Student: What surface of the bacterial transcription elongation factor GreA does this minibinder cover? Here are the starting sequences.

Target: MGKVQQLSPEAHQRLLDEHEDLTTRGRIDIAKKIETARELGDLSENGDYQAAKEEQGKMETRIAQLASILENAEIVSKTEVANDRVSLGSIVSLLYEGDSEPEKMLVGSIEEQRDGLDVLSPDSPLGEAIMGSSIGDAVTFEAPNGDLTVKIVDIEK

Binder: SEEEEYEEMKEQLKELMKSKDPEVRDQGRMLFSGAEDMERFGASSKKLMRFVRMAKGLIEKLLRRAQ

Predicted structure:
């Protein structure tokens, strides 16, 4: 059973755009670097050529990662957030028991990270526990040091 | 026409993929795959022509090296 990543429409479009950029502009730029290194008659090939090939390898790895995510993606609409319940793409404010300040987290995949918000996977114990919950709910989930309780103090889009 | 320029680029990339130089073949395959990806994802004519313009000089250099 393959893993399915749930993405907001915005995150999905962002990954599509990155994939297109890397497979077109990125590949052209790297090929230019490689060709330039080879035009010098290979006298400096070990340094410039090897650096360009290493950059190519890193870029091709990212391209493969993007292709895998896009091939296995399930797009989940943000309109469900307007129902006052935690859903994929929600920004939640959680108050852990014992804490005096709530924490903001974006419910989604790491590819949805934005503006310094921590990302909370819907597949994590906390993510699963709060999914579908409303503001004011207290939710208990399994953590490494035992069960913890959080209160949902705010839900944003 | 823009369609003719794009198809000509794809034919040039196929020619690079027949080169005896392994690096030229690899670059041709990668660029051709990028073009095919754009088609698969429905890229606009504008995006296709941008790719043609960005790649033109590089393809000319690679064709010369393929000799």

Tutor: It covers a helical face mixing charged and hydrophobic side chains, mainly with its second and third helices. All structures and binding effects here are computed, not measured. Each variant is compared with the running best, initially the starting design, and only improvements carry forward.

Student: What does S33K do? Binder S33 only grazes target R27.

Tutor: It is predicted to bind worse. The lysine puts positive charge near R27, which loses its contacts with binder M30 and L31. Repulsion may contribute.

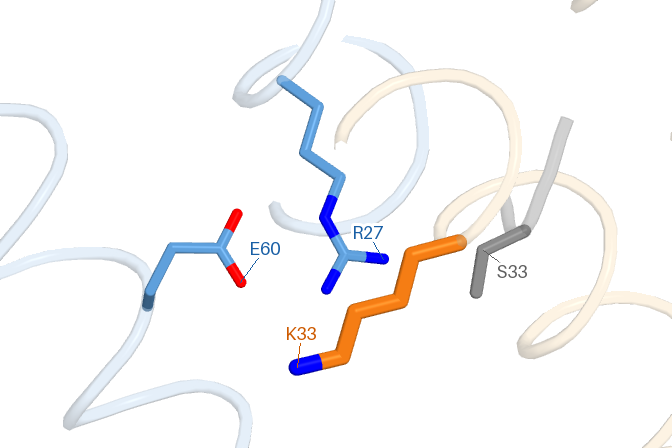
S33K near target R27 and E60, with the old side chain gray, the new one orange and target residues blue. Dashes in these pictures mark polar contacts in a single prediction; the text goes by what most predictions agree on, which may be fewer bonds.

Student: Binder K47, in helix 3, packs against target E20 and forms a salt bridge with it. What about K47M?

Tutor: Predicted affinity falls. Methionine keeps the packing but cannot pair charges, which probably explains the loss.

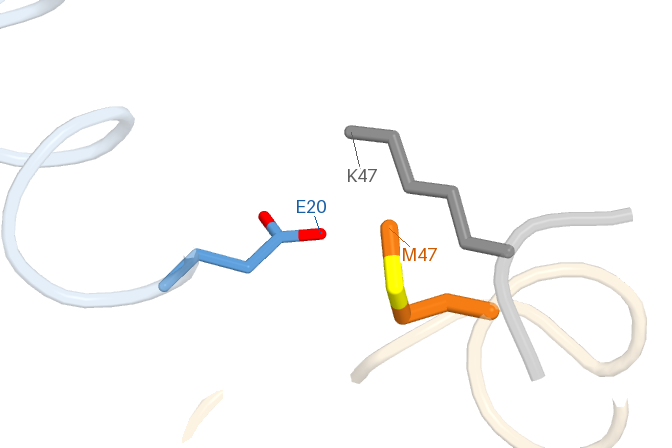
K47M beside target E20.

Student: Binder E23 rests on target I34 and R38, hydrogen-bonds to Y49 and makes a salt bridge with K53. And E23G?

Tutor: It is predicted to be severely damaging, and no reliable pose emerges. Glycine removes the side chain behind all those interactions and may also loosen helix 2.

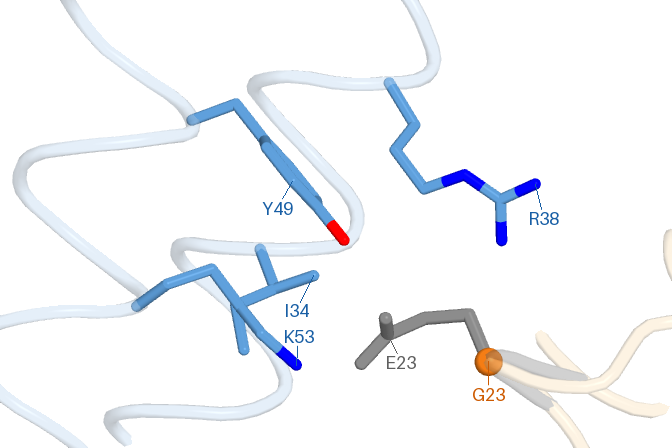
E23G laid onto the earlier design's pose, with target I34, R38, Y49 and K53.

Student: How does S33P fare, replacing the serine at the edge of target R27?

Tutor: It is predicted to bind worse. Proline gains a backbone hydrogen bond with R27, but binder M30 and L31 lose their contacts there. It may distort helix 2.

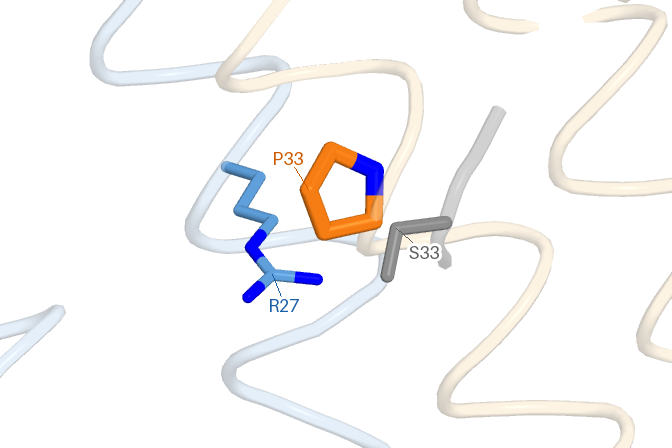
S33P beside target R27.

Student: Binder L31 lies against target R27 and I28. What happens with L31K?

Tutor: Predicted affinity falls sharply, and the complex cannot be modelled with confidence. A positive charge probably sits badly between an arginine and a hydrophobic isoleucine.

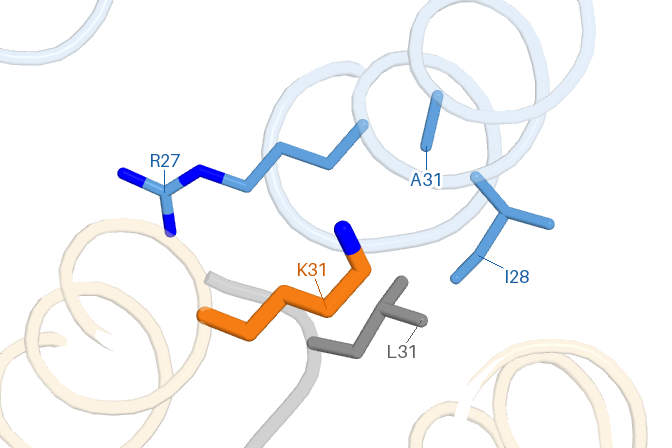
L31K with target R27, I28 and A31.

Student: Binder R65 packs against target E35 and R38, pairing with the first but sharing the second's charge. What about R65W?

Tutor: The mutation is predicted to be damaging. Tryptophan touches both residues, but the salt bridge is gone. That attraction seems to outweigh any repulsion from R38.

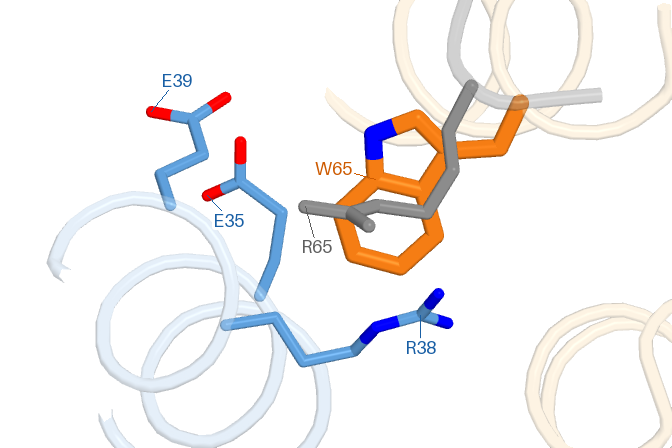
R65W with target E35, R38 and E39.

Student: Loop residue D21 of the binder forms a salt bridge with target R38. What does D21N do?

Tutor: It is predicted to bind far worse. Asparagine holds no stable target contact, and binder E23 slips off target I34. Since the two side chains are similar in size, the charge is probably what matters.

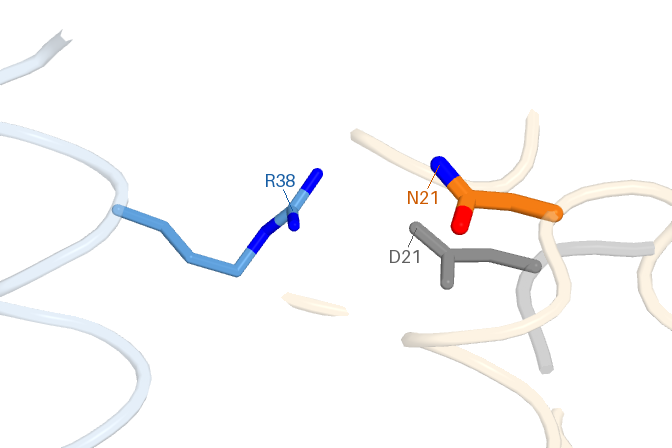
D21N near target R38.

Student: And S33R, where the binder's serine brushes target R27?

Tutor: Predicted affinity drops. Arginine hardly reaches R27 either, while binder M30 and L31 again lose their contacts with it. As with lysine and proline, the cost may come from disturbing those neighbours.

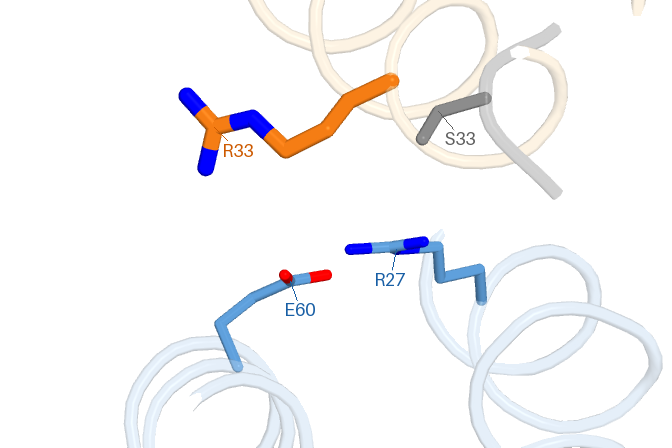
S33R near target R27 and E60.

Student: Binder R53, in helix 3, has no lasting target contact. What about R53E?

Tutor: It is predicted to be advantageous and becomes the running best. Glutamate makes no lasting contact either, so contacts do not explain the gain. Overall charge or helix stability might.

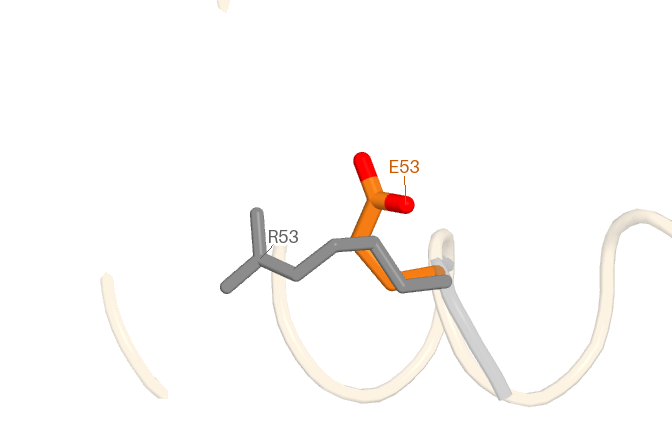
R53E, with no target residue close enough to draw.

Student: In the running best, binder F41 now leans on target H19. How does F41Y fare?

Tutor: Predicted affinity rises, so the tyrosine joins E53 in the running best. It packs against target L16, and binder M30 gains packing against target R27. An aromatic ring with a polar tip may suit this end of the interface.

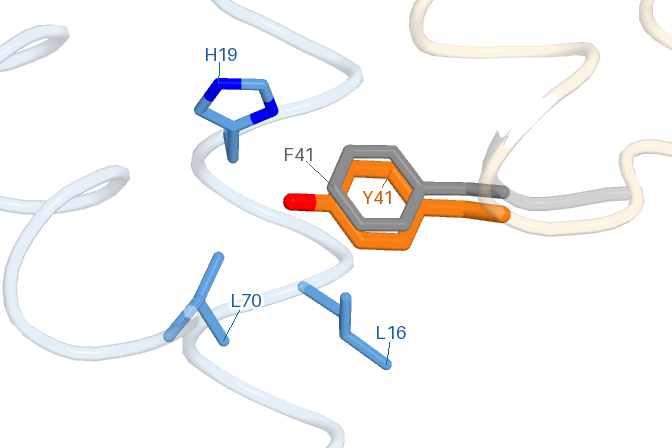
F41Y with target L16, H19 and L70.

Student: What about S33A, given the serine's marginal contact with target R27?

Tutor: It is predicted to be tolerated, with no clear gain, so serine stays. Alanine is just as marginal a contact. The position seems to accept small, helix-compatible residues without needing a hydroxyl.

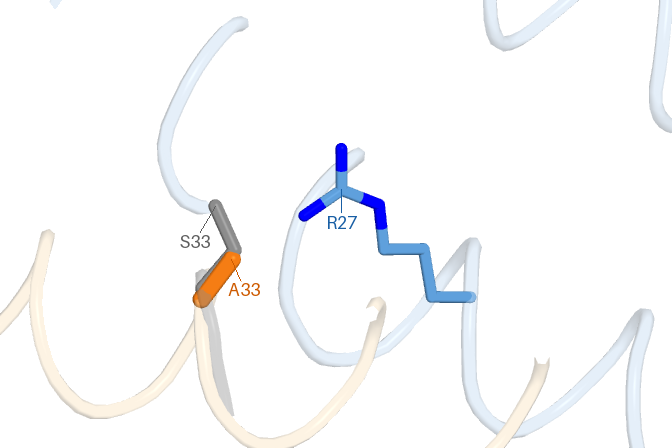
S33A beside target R27.

Student: Binder K47 still has its packing and salt bridge with target E20. What does K47T do?

Tutor: It is predicted to be strongly damaging. Threonine hydrogen-bonds to E20, apparently a poor substitute for a long, charged side chain. Binder M30 also loses its hold on target R27.

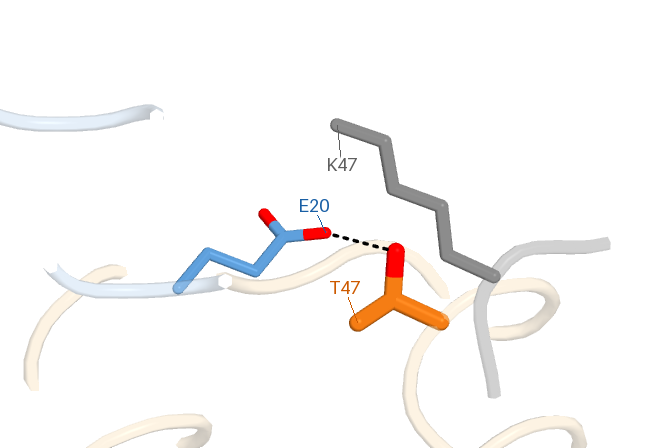
K47T beside target E20.

Student: And K47Y, replacing that same partner of target E20?

Tutor: Predicted affinity falls steeply. Tyrosine packs against E20 without a salt bridge. All three neutral replacements fare worse, suggesting that lysine's charge matters.

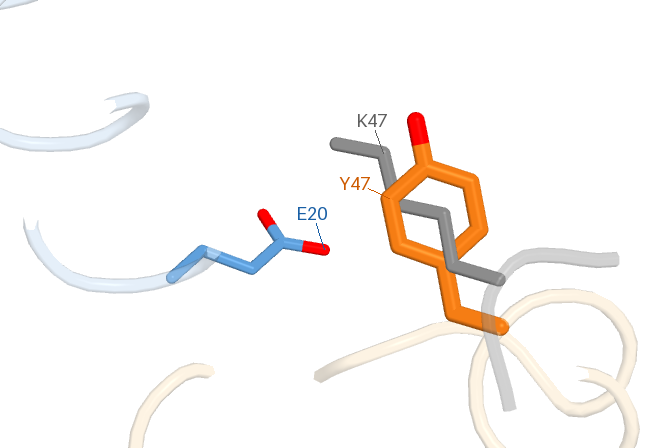
K47Y beside target E20.

Student: Binder V24, in helix 2, just skims target R38. What about V24D?

Tutor: Predicted binding is about the same, and valine stays. Aspartate forms a salt bridge with R38 but also approaches the negative target E35, so attraction and repulsion may cancel.

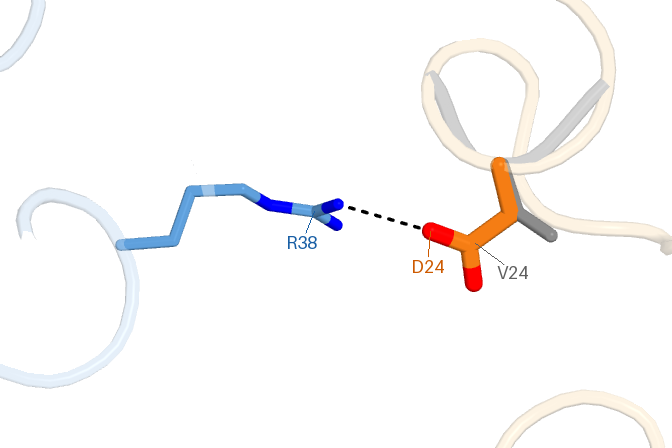
V24D beside target R38.

Student: Binder D37 sits against target H19. How does D37L fare?

Tutor: The mutation is predicted to be neutral and is not kept. Leucine touches target H19 and T23, but binder Y41 leaves target L16 and binder M30 loses packing against target R27. The gains and losses may balance.

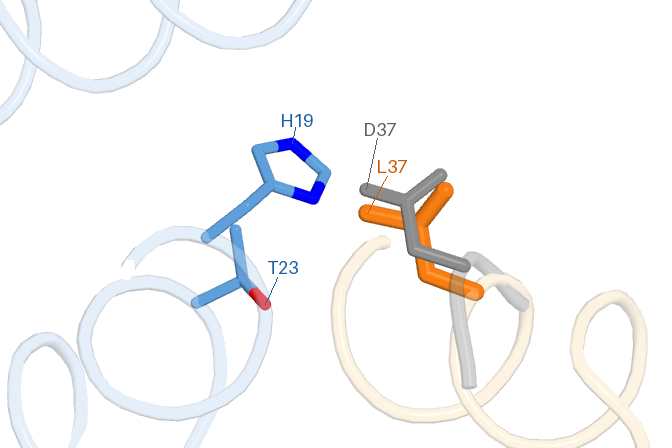
D37L with target H19 and T23.

Student: What does E23R do to the glutamate that contacts target I34, R38, Y49 and K53?

Tutor: It is predicted to bind much worse, with no dependable pose. Arginine would bring positive charge to R38 and K53, probably turning attraction into repulsion.

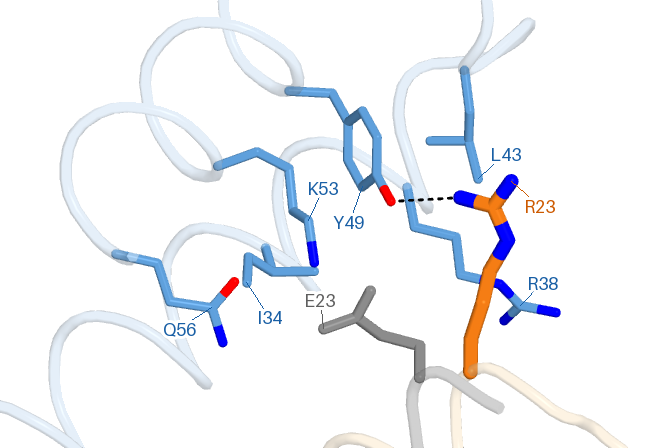
E23R with target I34, R38, Y49 and K53.

Student: Binder M30 packs against target R27 and Q56, with a backbone hydrogen bond to R27. What about M30L?

Tutor: It is predicted to bind better and joins E53 and Y41 in the running best. Leucine keeps both R27 interactions but loses Q56, while binder K61 picks up packing against target E35. A less flexible, helix-friendly side chain may fit R27 more steadily, though the contacts do not settle it.

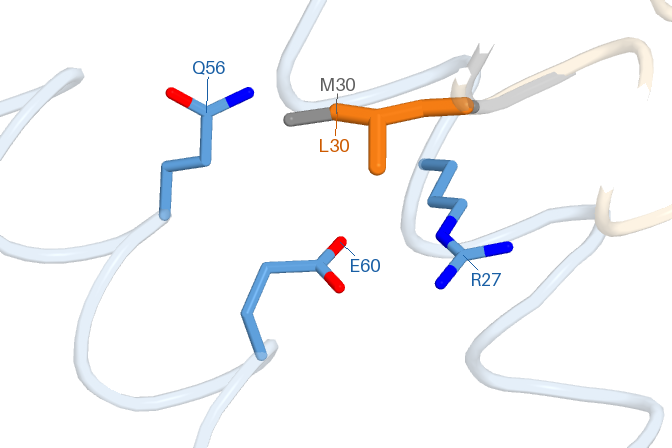
M30L with target R27, Q56 and E60.

Student: Binder M54 rests on target R25. What happens with M54G?

Tutor: It is predicted to be tolerated, without improving, so methionine stays. Glycine only brushes target I28 and K32, suggesting that the R25 contact adds little.

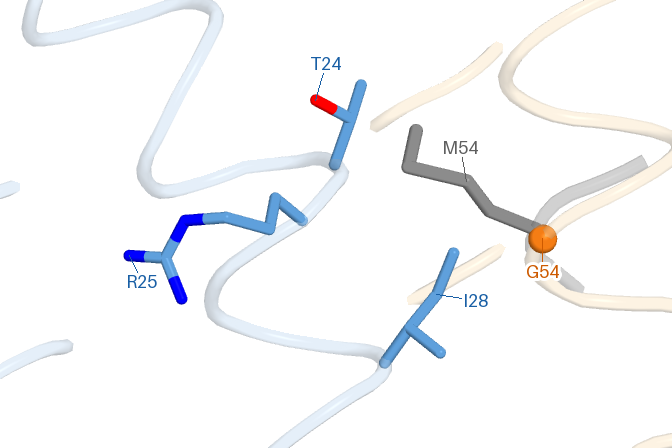
M54G with target T24, R25 and I28.

Student: And E23K, replacing the glutamate that packs against target I34 and R38 and bonds to Y49 and K53?

Tutor: Predicted affinity falls heavily. Lysine touches R38 and Y49, but the hydrogen bond and salt bridge vanish. Together with glycine and arginine, this points to a need for negative charge there.

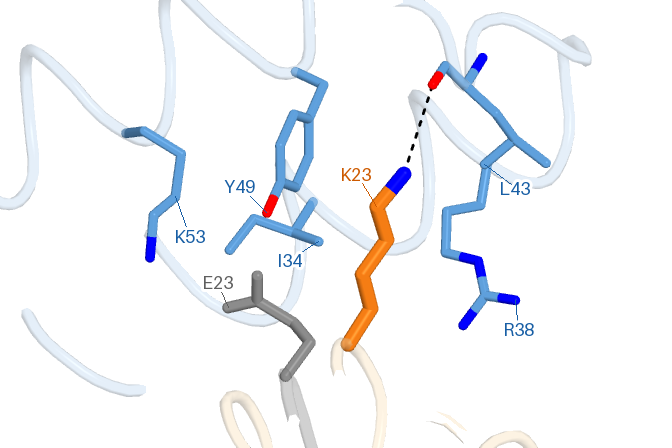
E23K with target I34, R38, Y49 and K53.

Student: Which design is best overall?

Tutor: The one carrying R53E, F41Y and M30L. It is predicted to bind far better than the start, and its modelled interface is confident.

Final binder: SEEEEYEEMKEQLKELMKSKDPEVRDQGRLLFSGAEDMERYGASSKKLMRFVEMAKGLIEKLLRRAQ

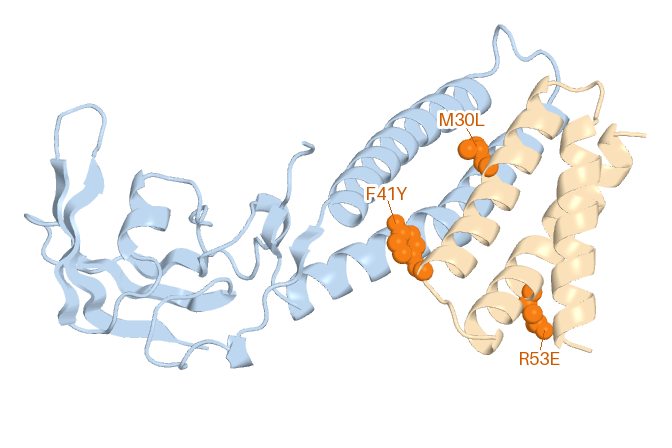
The final complex, with the target pale blue, the binder pale orange and side chains that differ from the start as orange spheres.

Student: So what does this target want from a binder?

Tutor: The predictions favor matched charges around a hydrophobic centre. On the binder, that means acidic D21 facing target R38, acidic E23 facing target Y49 and K53, basic K47 facing target E20, and basic R65 facing target E35. Between them, leucines at binder positions 30 and 31 cover target R27, with L31 also reaching target I28. Binder F51, A55 and L58 pack against I28 too, though no variant tests them.

Tyrosine is favored at binder position 41, as is glutamate at 53, away from the interface. Positions 24, 37 and 54 each tolerate the one replacement tried. The predictions argue against removing or reversing the paired charges, putting lysine at 31, or placing proline or a long basic side chain at 33, where serine or alanine is enough.